Client: The target is an aryl carrier-like protein from Nocardia: MTLSFAEVRAAVAAELYLEPEQLDPAADLFAAGLDSVRALALVERWRAAGARIGFMDLIEGPTLGEWWERLRVDG

The starting binder is an antibody Fv, with its heavy chain (HC) and light chain (LC) each numbered sequentially: VH: QVQLVQSGAEVKKPGSSVKVSCKASGYDFTVYAIHWVRQAPGQGLEWIGYIDTYDDYAEYNQKFKDKATITADESTNTAYMELSSLRSEDTAVYYCARWGSYPAYWGQGTLVTVSS VL: DIQMTQSPSTLSASVGDRVTITCSASSSVYSVHWYQQKPGKAPKLLIYTTSKLASGVPARFSGSGSGTEFTLTISSLQPDDFATYYCHQLPPHTMTFGQGTKVEVK

Computed backbone of the complex, before any changes:
């Protein structure tokens, strides 16, 4: 997998209408307004880029930091 | 090319169940979720739910939580939707679709007719 | 649940007309998709994420809007465009379709 943290942060920030720098890696993304269907679309995009990640992984660890950890370990 | 091919039309009696299949080809089945949508005669489209084919997580429209069960079989690249306790109001064309961020692919539809 | 209301429900038009269809959400949504459906056929994606043209869709189709109000425009109606059009909202809350707008021959 060739996905970078900067790319992941930018993609998530865009779905929340934030600049990447405004996105707190420790904040709960669903509490911040990211709904499940938008999160599913991100997962699908990352899987198309080679990630081995399912939607349940995002629910179990709902922060950007936790999502990156799962995405990084696969790559 | 991406294709979603659904099982054929069904005629069912009230109270029975039906299982509609949706066979995917032309892409890695586990990358994209499969959504289900229905369209009653002369009516608009209603979203039923989806399944994430990677980990089998399913999510449903509240209206359909007690009506529909969505499953998938990676070994055959096929998603299924089972409708239980059929009533005449469940008569509709049922579609599977691959949405993604850019939803463009739909099955041909399966007519389910519920009549006594 | 967010309600999506399309206006008009039916529209009579002639080839060459500019056609505008509106989709109103009961509360703010991030974006909508627009679909075209002909009798006996599955819906076909036209516009995704409010304004982006799907692959193979003619440039006469365009979308715009934000918040609670979204518009599909056909700049010069062609014979192939007589169909029913649906808006479909993407979250924040629920996935719902508008009730449809039928564009028919005047």
């Amino acid at each position: 997998m060739t996905l970078s943290f900067a790319e992941v942060r930018a993609a998530v920030a865009a779905e929340l209408y934030l600049e990447p720098e405004q996105l707190d890696p420790a904040a709960d993304l669903f509490a911040a307004g990211l709904d499940s269907v938008r999160a599913l679309a991100l997962v699908e995009r990352w899987r198309a880029a080679g990630a081995r990640i399912g939607f349940m992984d995002l629910i179990e660890g709902p922060t950007l930091g936790e999502w990156w950890e799962r995405l990084r370990v696969d790559g | 090319q991406v294709q979603l091919v659904q099982s054929g039309a069904e005629v069912k009696k009230p109270g029975s169940s039906v299982k509609v299949s949706c066979k995917a080809s032309g892409y890695d089945f586990t990358v994209y979720a499969i959504h289900w949508v229905r369209q009653a005669p002369g009516q608009g489209l209603e979203w039923i739910g989806y399944i994430d084919t990677y980990d089998d997580y399913a999510e449903y429209n509240q209206k359909f939580k007690d009506k529909a069960t969505i499953t998938a079989d990676e070994s055959t690249n096929t998603a299924y939707m089972e409708l239980s306790s059929l009533r005449s109001e469940d008569t509709a064309v049922y579609y599977c679709a691959r949405w993604g961020s850019y939803p463009a692919y739909w099955g041909q539809g399966t007519l389910v007719t519920v009549s006594s | 649940d967010i309600q999506m209301t399309q206006s008009p429900s039916t529209l009579s038009a002639s080839v060459g007309d500019r056609v505008t269809i509106t989709c109103s959400a009961s509360s703010s949504v991030y974006s909508v998709h627009w679909y075209q459906q002909k009798p006996g056929k599955a819906p076909k994606l036209l516009i995704y994420t409010t304004s982006k043209l799907a692959s193979g869709v003619p440039a006469r189709f365009s979308g715009s809007g934000s918040g609670t109000e979204f518009t599909l425009t056909i700049s010069s109606l062609q014979p192939d465009d007589f169909a029913t059009y649906y808006c479909h909202q993407l979250p924040p809350h629920t996935m719902t379709f508008g009730q449809g707008t039928k564009v028919e021959v005047k």

Where does it sit?

Consultant: On a largely helical face of the target, including V37, L40, E44, R47, F55 and M56, and on nearby loops bearing Y17, D35 and R52 to G54. Every structure and binding effect here, however plausible, is computed rather than measured.

Client: HC Y54 lies against target R47, R52, I53 and G54, while LC Y30 touches target Y17 and makes a backbone hydrogen bond to it. How does HC Y54P + LC Y30D affect affinity?

Consultant: Predicted affinity falls sharply, and no reliable bound structure emerges. Losing both aromatic surfaces may be responsible, or proline may distort the loop; the substitutions cannot be separated.

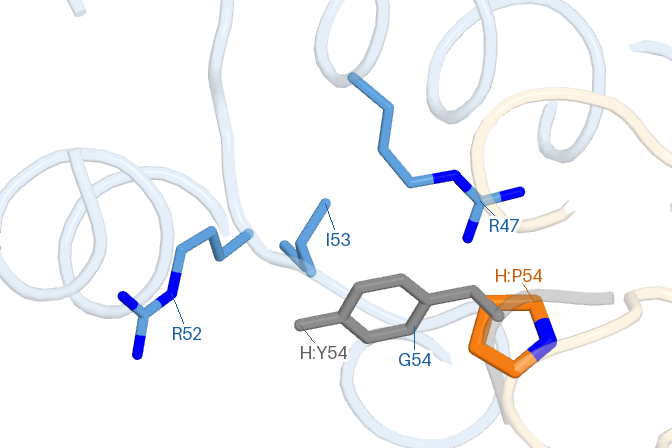
HC Y54P near target R47, R52, I53 and G54, with old side chains gray, new ones orange and target residues blue. Only one of the repeated predictions is pictured each time, with dashes for its possible hydrogen bonds; the text goes by what most predictions agree on, which may be fewer bonds.

Client: HC Y50 rests on target L40. Is HC Y50W + HC Y54F an upgrade or a downgrade?

Consultant: A large predicted upgrade, and now the best design so far. HC F54 keeps the tyrosine's contacts. HC W50 reaches target F55 as well as L40, which HC D52 stops touching. The broader ring probably covers this hydrophobic patch better, though both positions changed together.

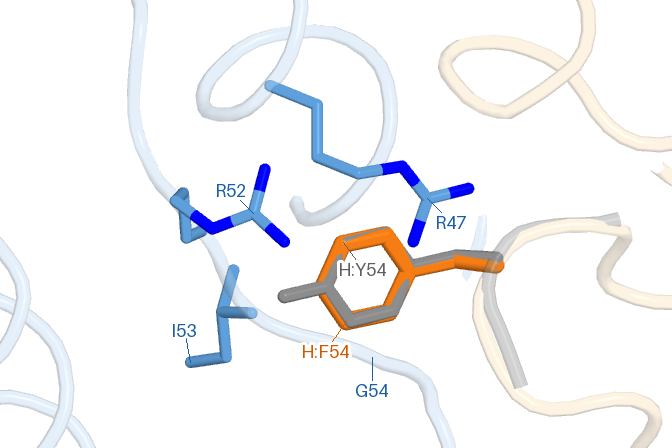
HC Y54F beside target R47, R52, I53 and G54.

Client: In that design HC S101 grazes target E44, and LC Y30 leans on target Y17. Is binding lower or higher after HC S101Y + LC Y30L?

Consultant: Essentially the same in the prediction, so neither is kept. HC Y101 meets target A41 and hydrogen-bonds to R45, and LC L30 touches target Y17 and R38. Those extra contacts bring no net benefit.

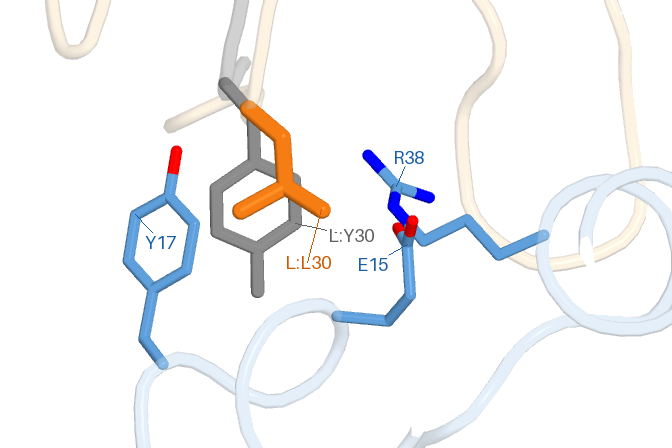
LC Y30L with target E15, Y17 and R38.

Client: HC D55 sits against target G54 and M56, hydrogen-bonding to the backbone of F55 and M56. What is the effect of HC D55Q?

Consultant: Modelled affinity drops steeply. Glutamine retains those contacts and adds a hydrogen bond to target D57, so the contacts alone don't explain it. A short, charged carboxylate may suit backbone NH groups better than a longer, neutral amide.

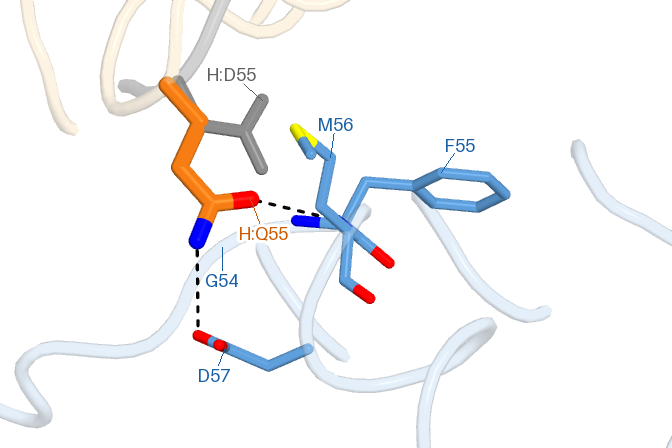
HC D55Q with target G54, F55, M56 and D57.

Client: HC F54 covers target R47 and R52 to G54. Is the reversal HC F54Y an upgrade or a downgrade?

Consultant: A sideways move for predicted binding, so phenylalanine stays. Contacts are unchanged and the hydroxyl seems immaterial, which points to HC W50 as the source of the earlier gain.

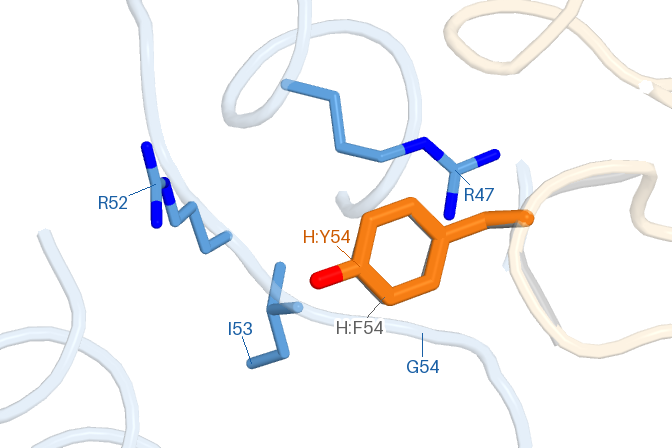
HC F54Y against target R47, R52, I53 and G54.

Client: HC D52 forms a salt bridge with target R47 and a hydrogen bond to the F55 backbone, which HC D55 also holds. Is binding lower or higher after HC D52L + HC D55M?

Consultant: Much lower, by prediction, with no dependable placement on the target. Hydrophobic side chains cannot supply those polar interactions, which probably anchor the loop.

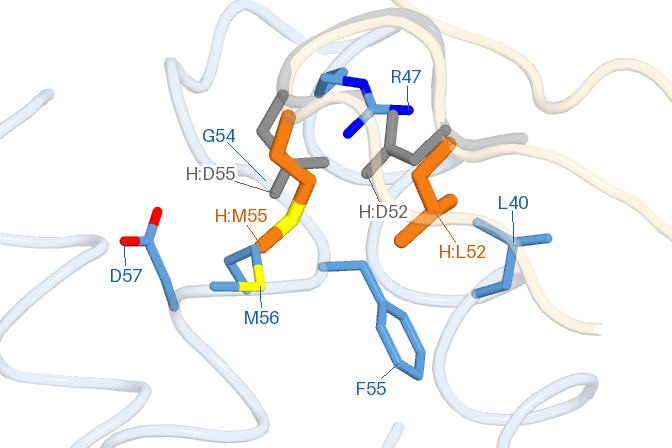
HC D52L + HC D55M laid onto the earlier pose, near target R47, G54, F55 and M56.

Client: HC G100 only brushes target E44. What does HC G100L do to affinity?

Consultant: Predicted affinity increases, making this the best design so far. Leucine nestles against target V37, L40, A41 and E44, probably filling space that glycine left empty. HC S101 also gains side-chain and backbone hydrogen bonds to target E44, and LC Y30 now hydrogen-bonds to target R38.

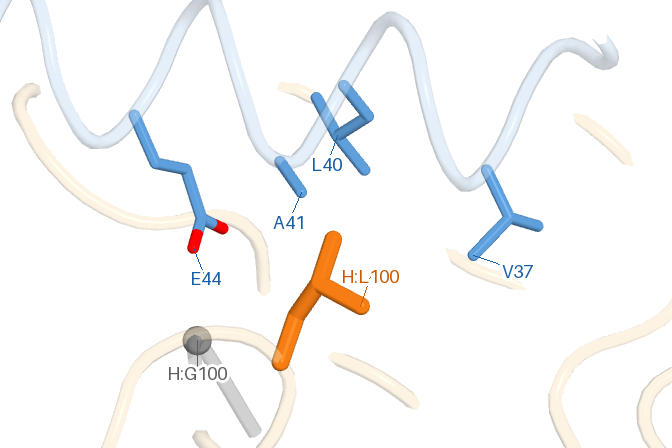
HC G100L among target V37, L40, A41 and E44.

Client: LC Y30 now contacts target Y17 and R38, while LC P91 hardly reaches target V37. Is LC Y30F + LC P91S an upgrade or a downgrade?

Consultant: Neither, according to the prediction, and the pair is set aside. LC F30 keeps the packing without the hydrogen bond to target R38, and LC S91 just skims target D35. That bond appears dispensable.

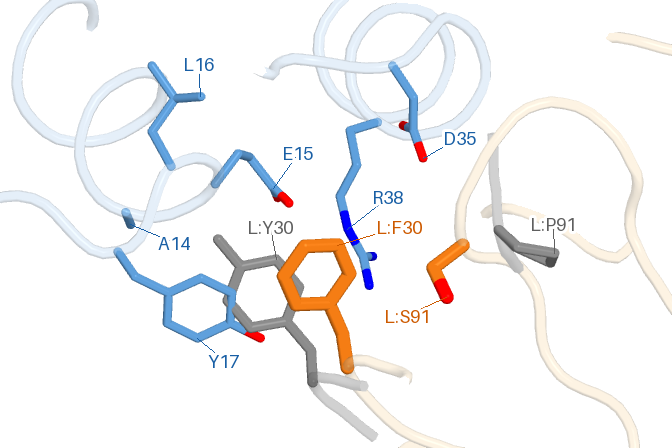
LC Y30F + LC P91S near target Y17, D35 and R38.

Client: HC S101 has those hydrogen bonds to target E44. Is binding lower or higher after HC S101G?

Consultant: Predicted binding is lower. Glycine scarcely meets target E44, and HC L100 loses contact with target A41 and E44. Serine probably both engages the glutamate and steadies the neighboring leucine.

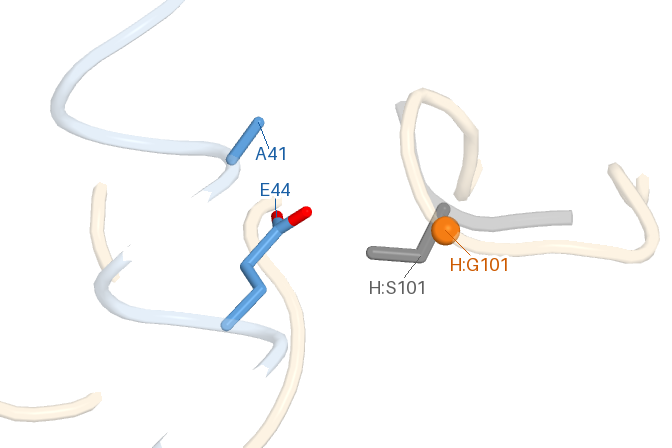
HC S101G beside target A41 and E44.

Client: HC D52 links target R47 and the F55 backbone. How does HC D52L alone affect affinity?

Consultant: Computed affinity decreases greatly. The binder adopts a different pose, with the leucine against target A10 and A11. This suggests that the aspartate's salt bridge and hydrogen bond help fix the binder's orientation.

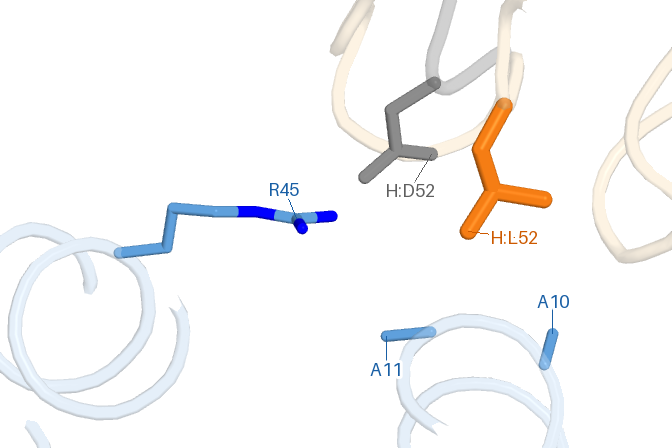
HC D52L near target A10, A11 and R45, with the old binder laid onto the new pose.

Client: HC F54 still lies on target R47 and R52 to G54. With HC L100 present, is HC F54Y an upgrade or a downgrade?

Consultant: Again a sideways move in the prediction, and it is not adopted. The ring keeps its partners, although LC Y30 loses touch with target R38. Either aromatic residue seems to serve.

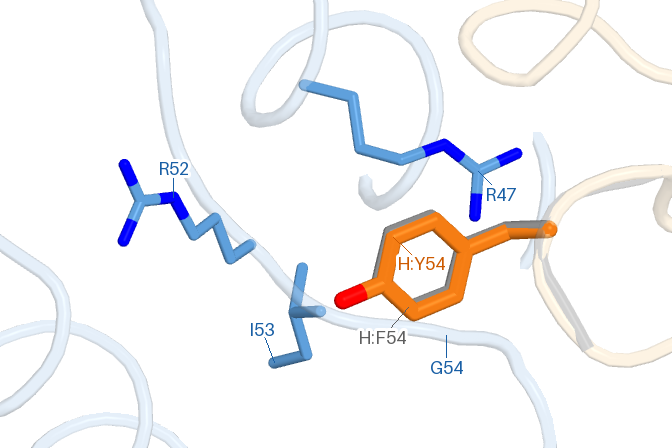
HC F54Y with target R47, R52, I53 and G54.

Client: HC L100 contacts target V37, L40, A41 and E44, and LC L90 also touches V37. Is binding lower or higher after HC L100Y + LC L90M?

Consultant: It is expected to be lower. HC Y100 merely grazes target E44, LC M90 finds no stable partner, and HC S101 loses its backbone hydrogen bond to E44. Tyrosine may be too bulky here, but either substitution could contribute.

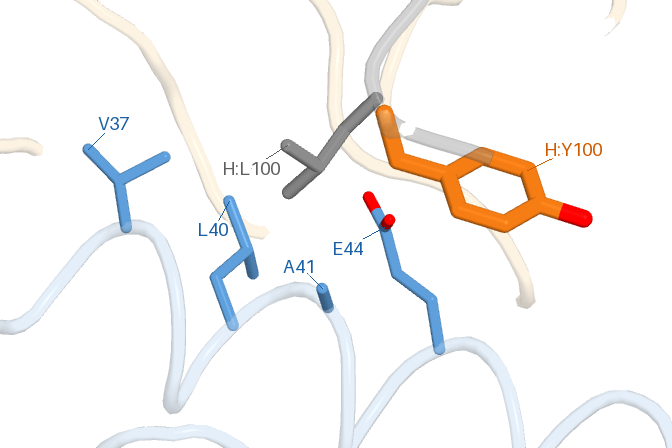
HC L100Y near target V37, L40, A41 and E44.

Client: HC D55 holds the backbone of target F55 and M56, and LC L90 rests on target V37. What is the effect of HC D55N + LC L90V?

Consultant: A large decrease in predicted affinity. HC N55 stays against target G54 and M56 but loses the hydrogen bonds, and the shorter LC V90 makes no lasting contact. Asparagine is close to aspartate in size, which hints that charge matters, though the LC substitution clouds that reading.

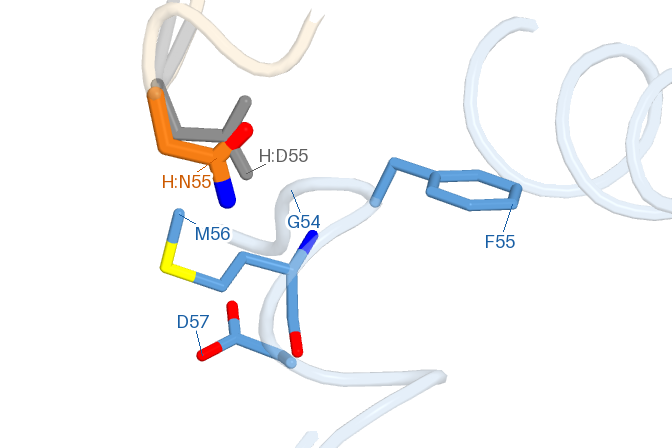
HC D55N beside target G54, F55, M56 and D57.

Client: Starting from the same backbone-bonded aspartate, is HC D55I an upgrade or a downgrade?

Consultant: A severe predicted downgrade, with no convincing complex. Isoleucine's side chain cannot accept hydrogen bonds. Together with the amide variants, this suggests the site needs the carboxylate itself.

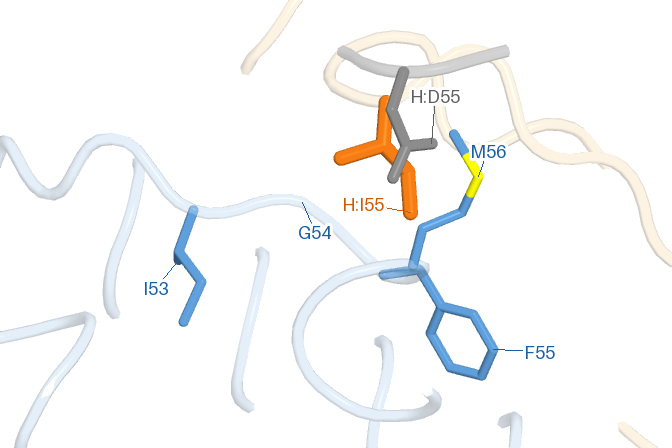
HC D55I laid onto the earlier pose, near target I53, G54, F55 and M56.

Client: With HC S101 hydrogen-bonded to target E44, is binding lower or higher after HC S101Y alone?

Consultant: Lower, as modelled. Tyrosine touches target A41 but gives up the bonds to E44, and HC L100 loses its E44 contact too. It may have been tolerated earlier, alongside LC Y30L, because serine then had no such bonds to lose.

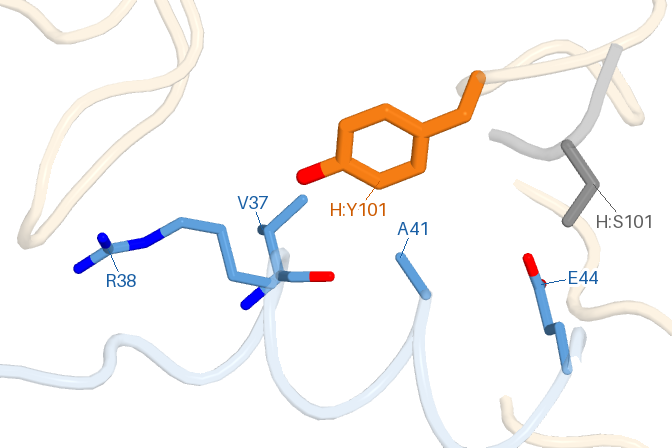
HC S101Y with target V37, R38, A41 and E44.

Client: HC W50 spans target L40 and F55, and LC Y30 contacts target Y17 and R38. How does HC W50Y + LC Y30R affect affinity?

Consultant: Predicted affinity decreases. HC Y50 keeps target L40 but loses F55. LC R30 gains a salt bridge with target E15 and a hydrogen bond to the A14 backbone, yet sits near the like-charged R38. Lost packing, repulsion or both could outweigh those gains.

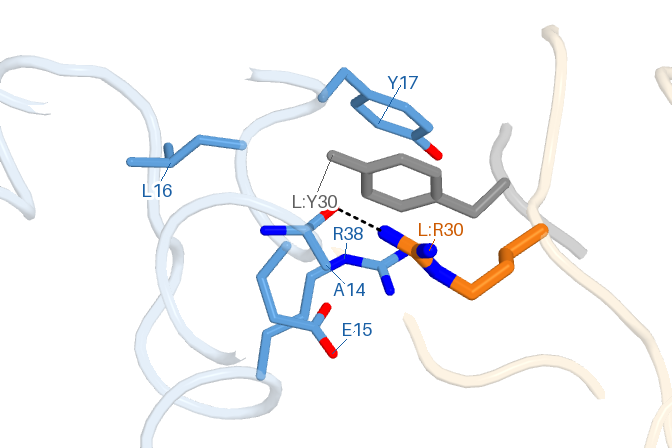
LC Y30R among target A14, E15, Y17 and R38.

Client: Which candidate is best overall?

Consultant: The one carrying HC Y50W + HC Y54F + HC G100L, predicted to bind far better than the start, with a confidently modelled interface: VH: QVQLVQSGAEVKKPGSSVKVSCKASGYDFTVYAIHWVRQAPGQGLEWIGWIDTFDDYAEYNQKFKDKATITADESTNTAYMELSSLRSEDTAVYYCARWLSYPAYWGQGTLVTVSS VL: DIQMTQSPSTLSASVGDRVTITCSASSSVYSVHWYQQKPGKAPKLLIYTTSKLASGVPARFSGSGSGTEFTLTISSLQPDDFATYYCHQLPPHTMTFGQGTKVEVK

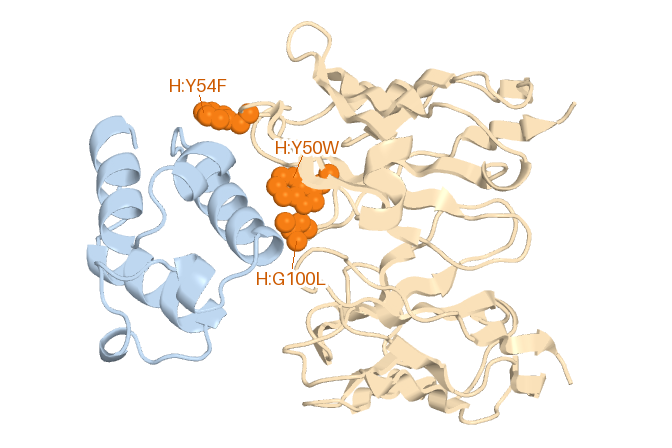
The final complex, with the target pale blue, the binder pale orange and side chains differing from the start as orange spheres.

Client: So what does this target want from a binder?

Consultant: The predictions favor aspartates at HC 52 and HC 55, facing target R47 and the F55 and M56 backbone. Around them, they favor tryptophan at HC 50 over target L40 and F55, and phenylalanine or tyrosine at HC 54. Along the target helix from V37 to E44, they favor leucine at HC 100, with serine at HC 101 bonding to E44. LC 30 appears more forgiving, with tyrosine, phenylalanine or leucine able to contact target Y17.

They argue against replacing either aspartate, even with an amide at HC 55, and against glycine or tyrosine at HC 101 once the leucine is in place. Proline at HC 54, tyrosine at HC 100, charges at LC 30 and changes to LC L90 are also suspect, though each appears only in a combined candidate.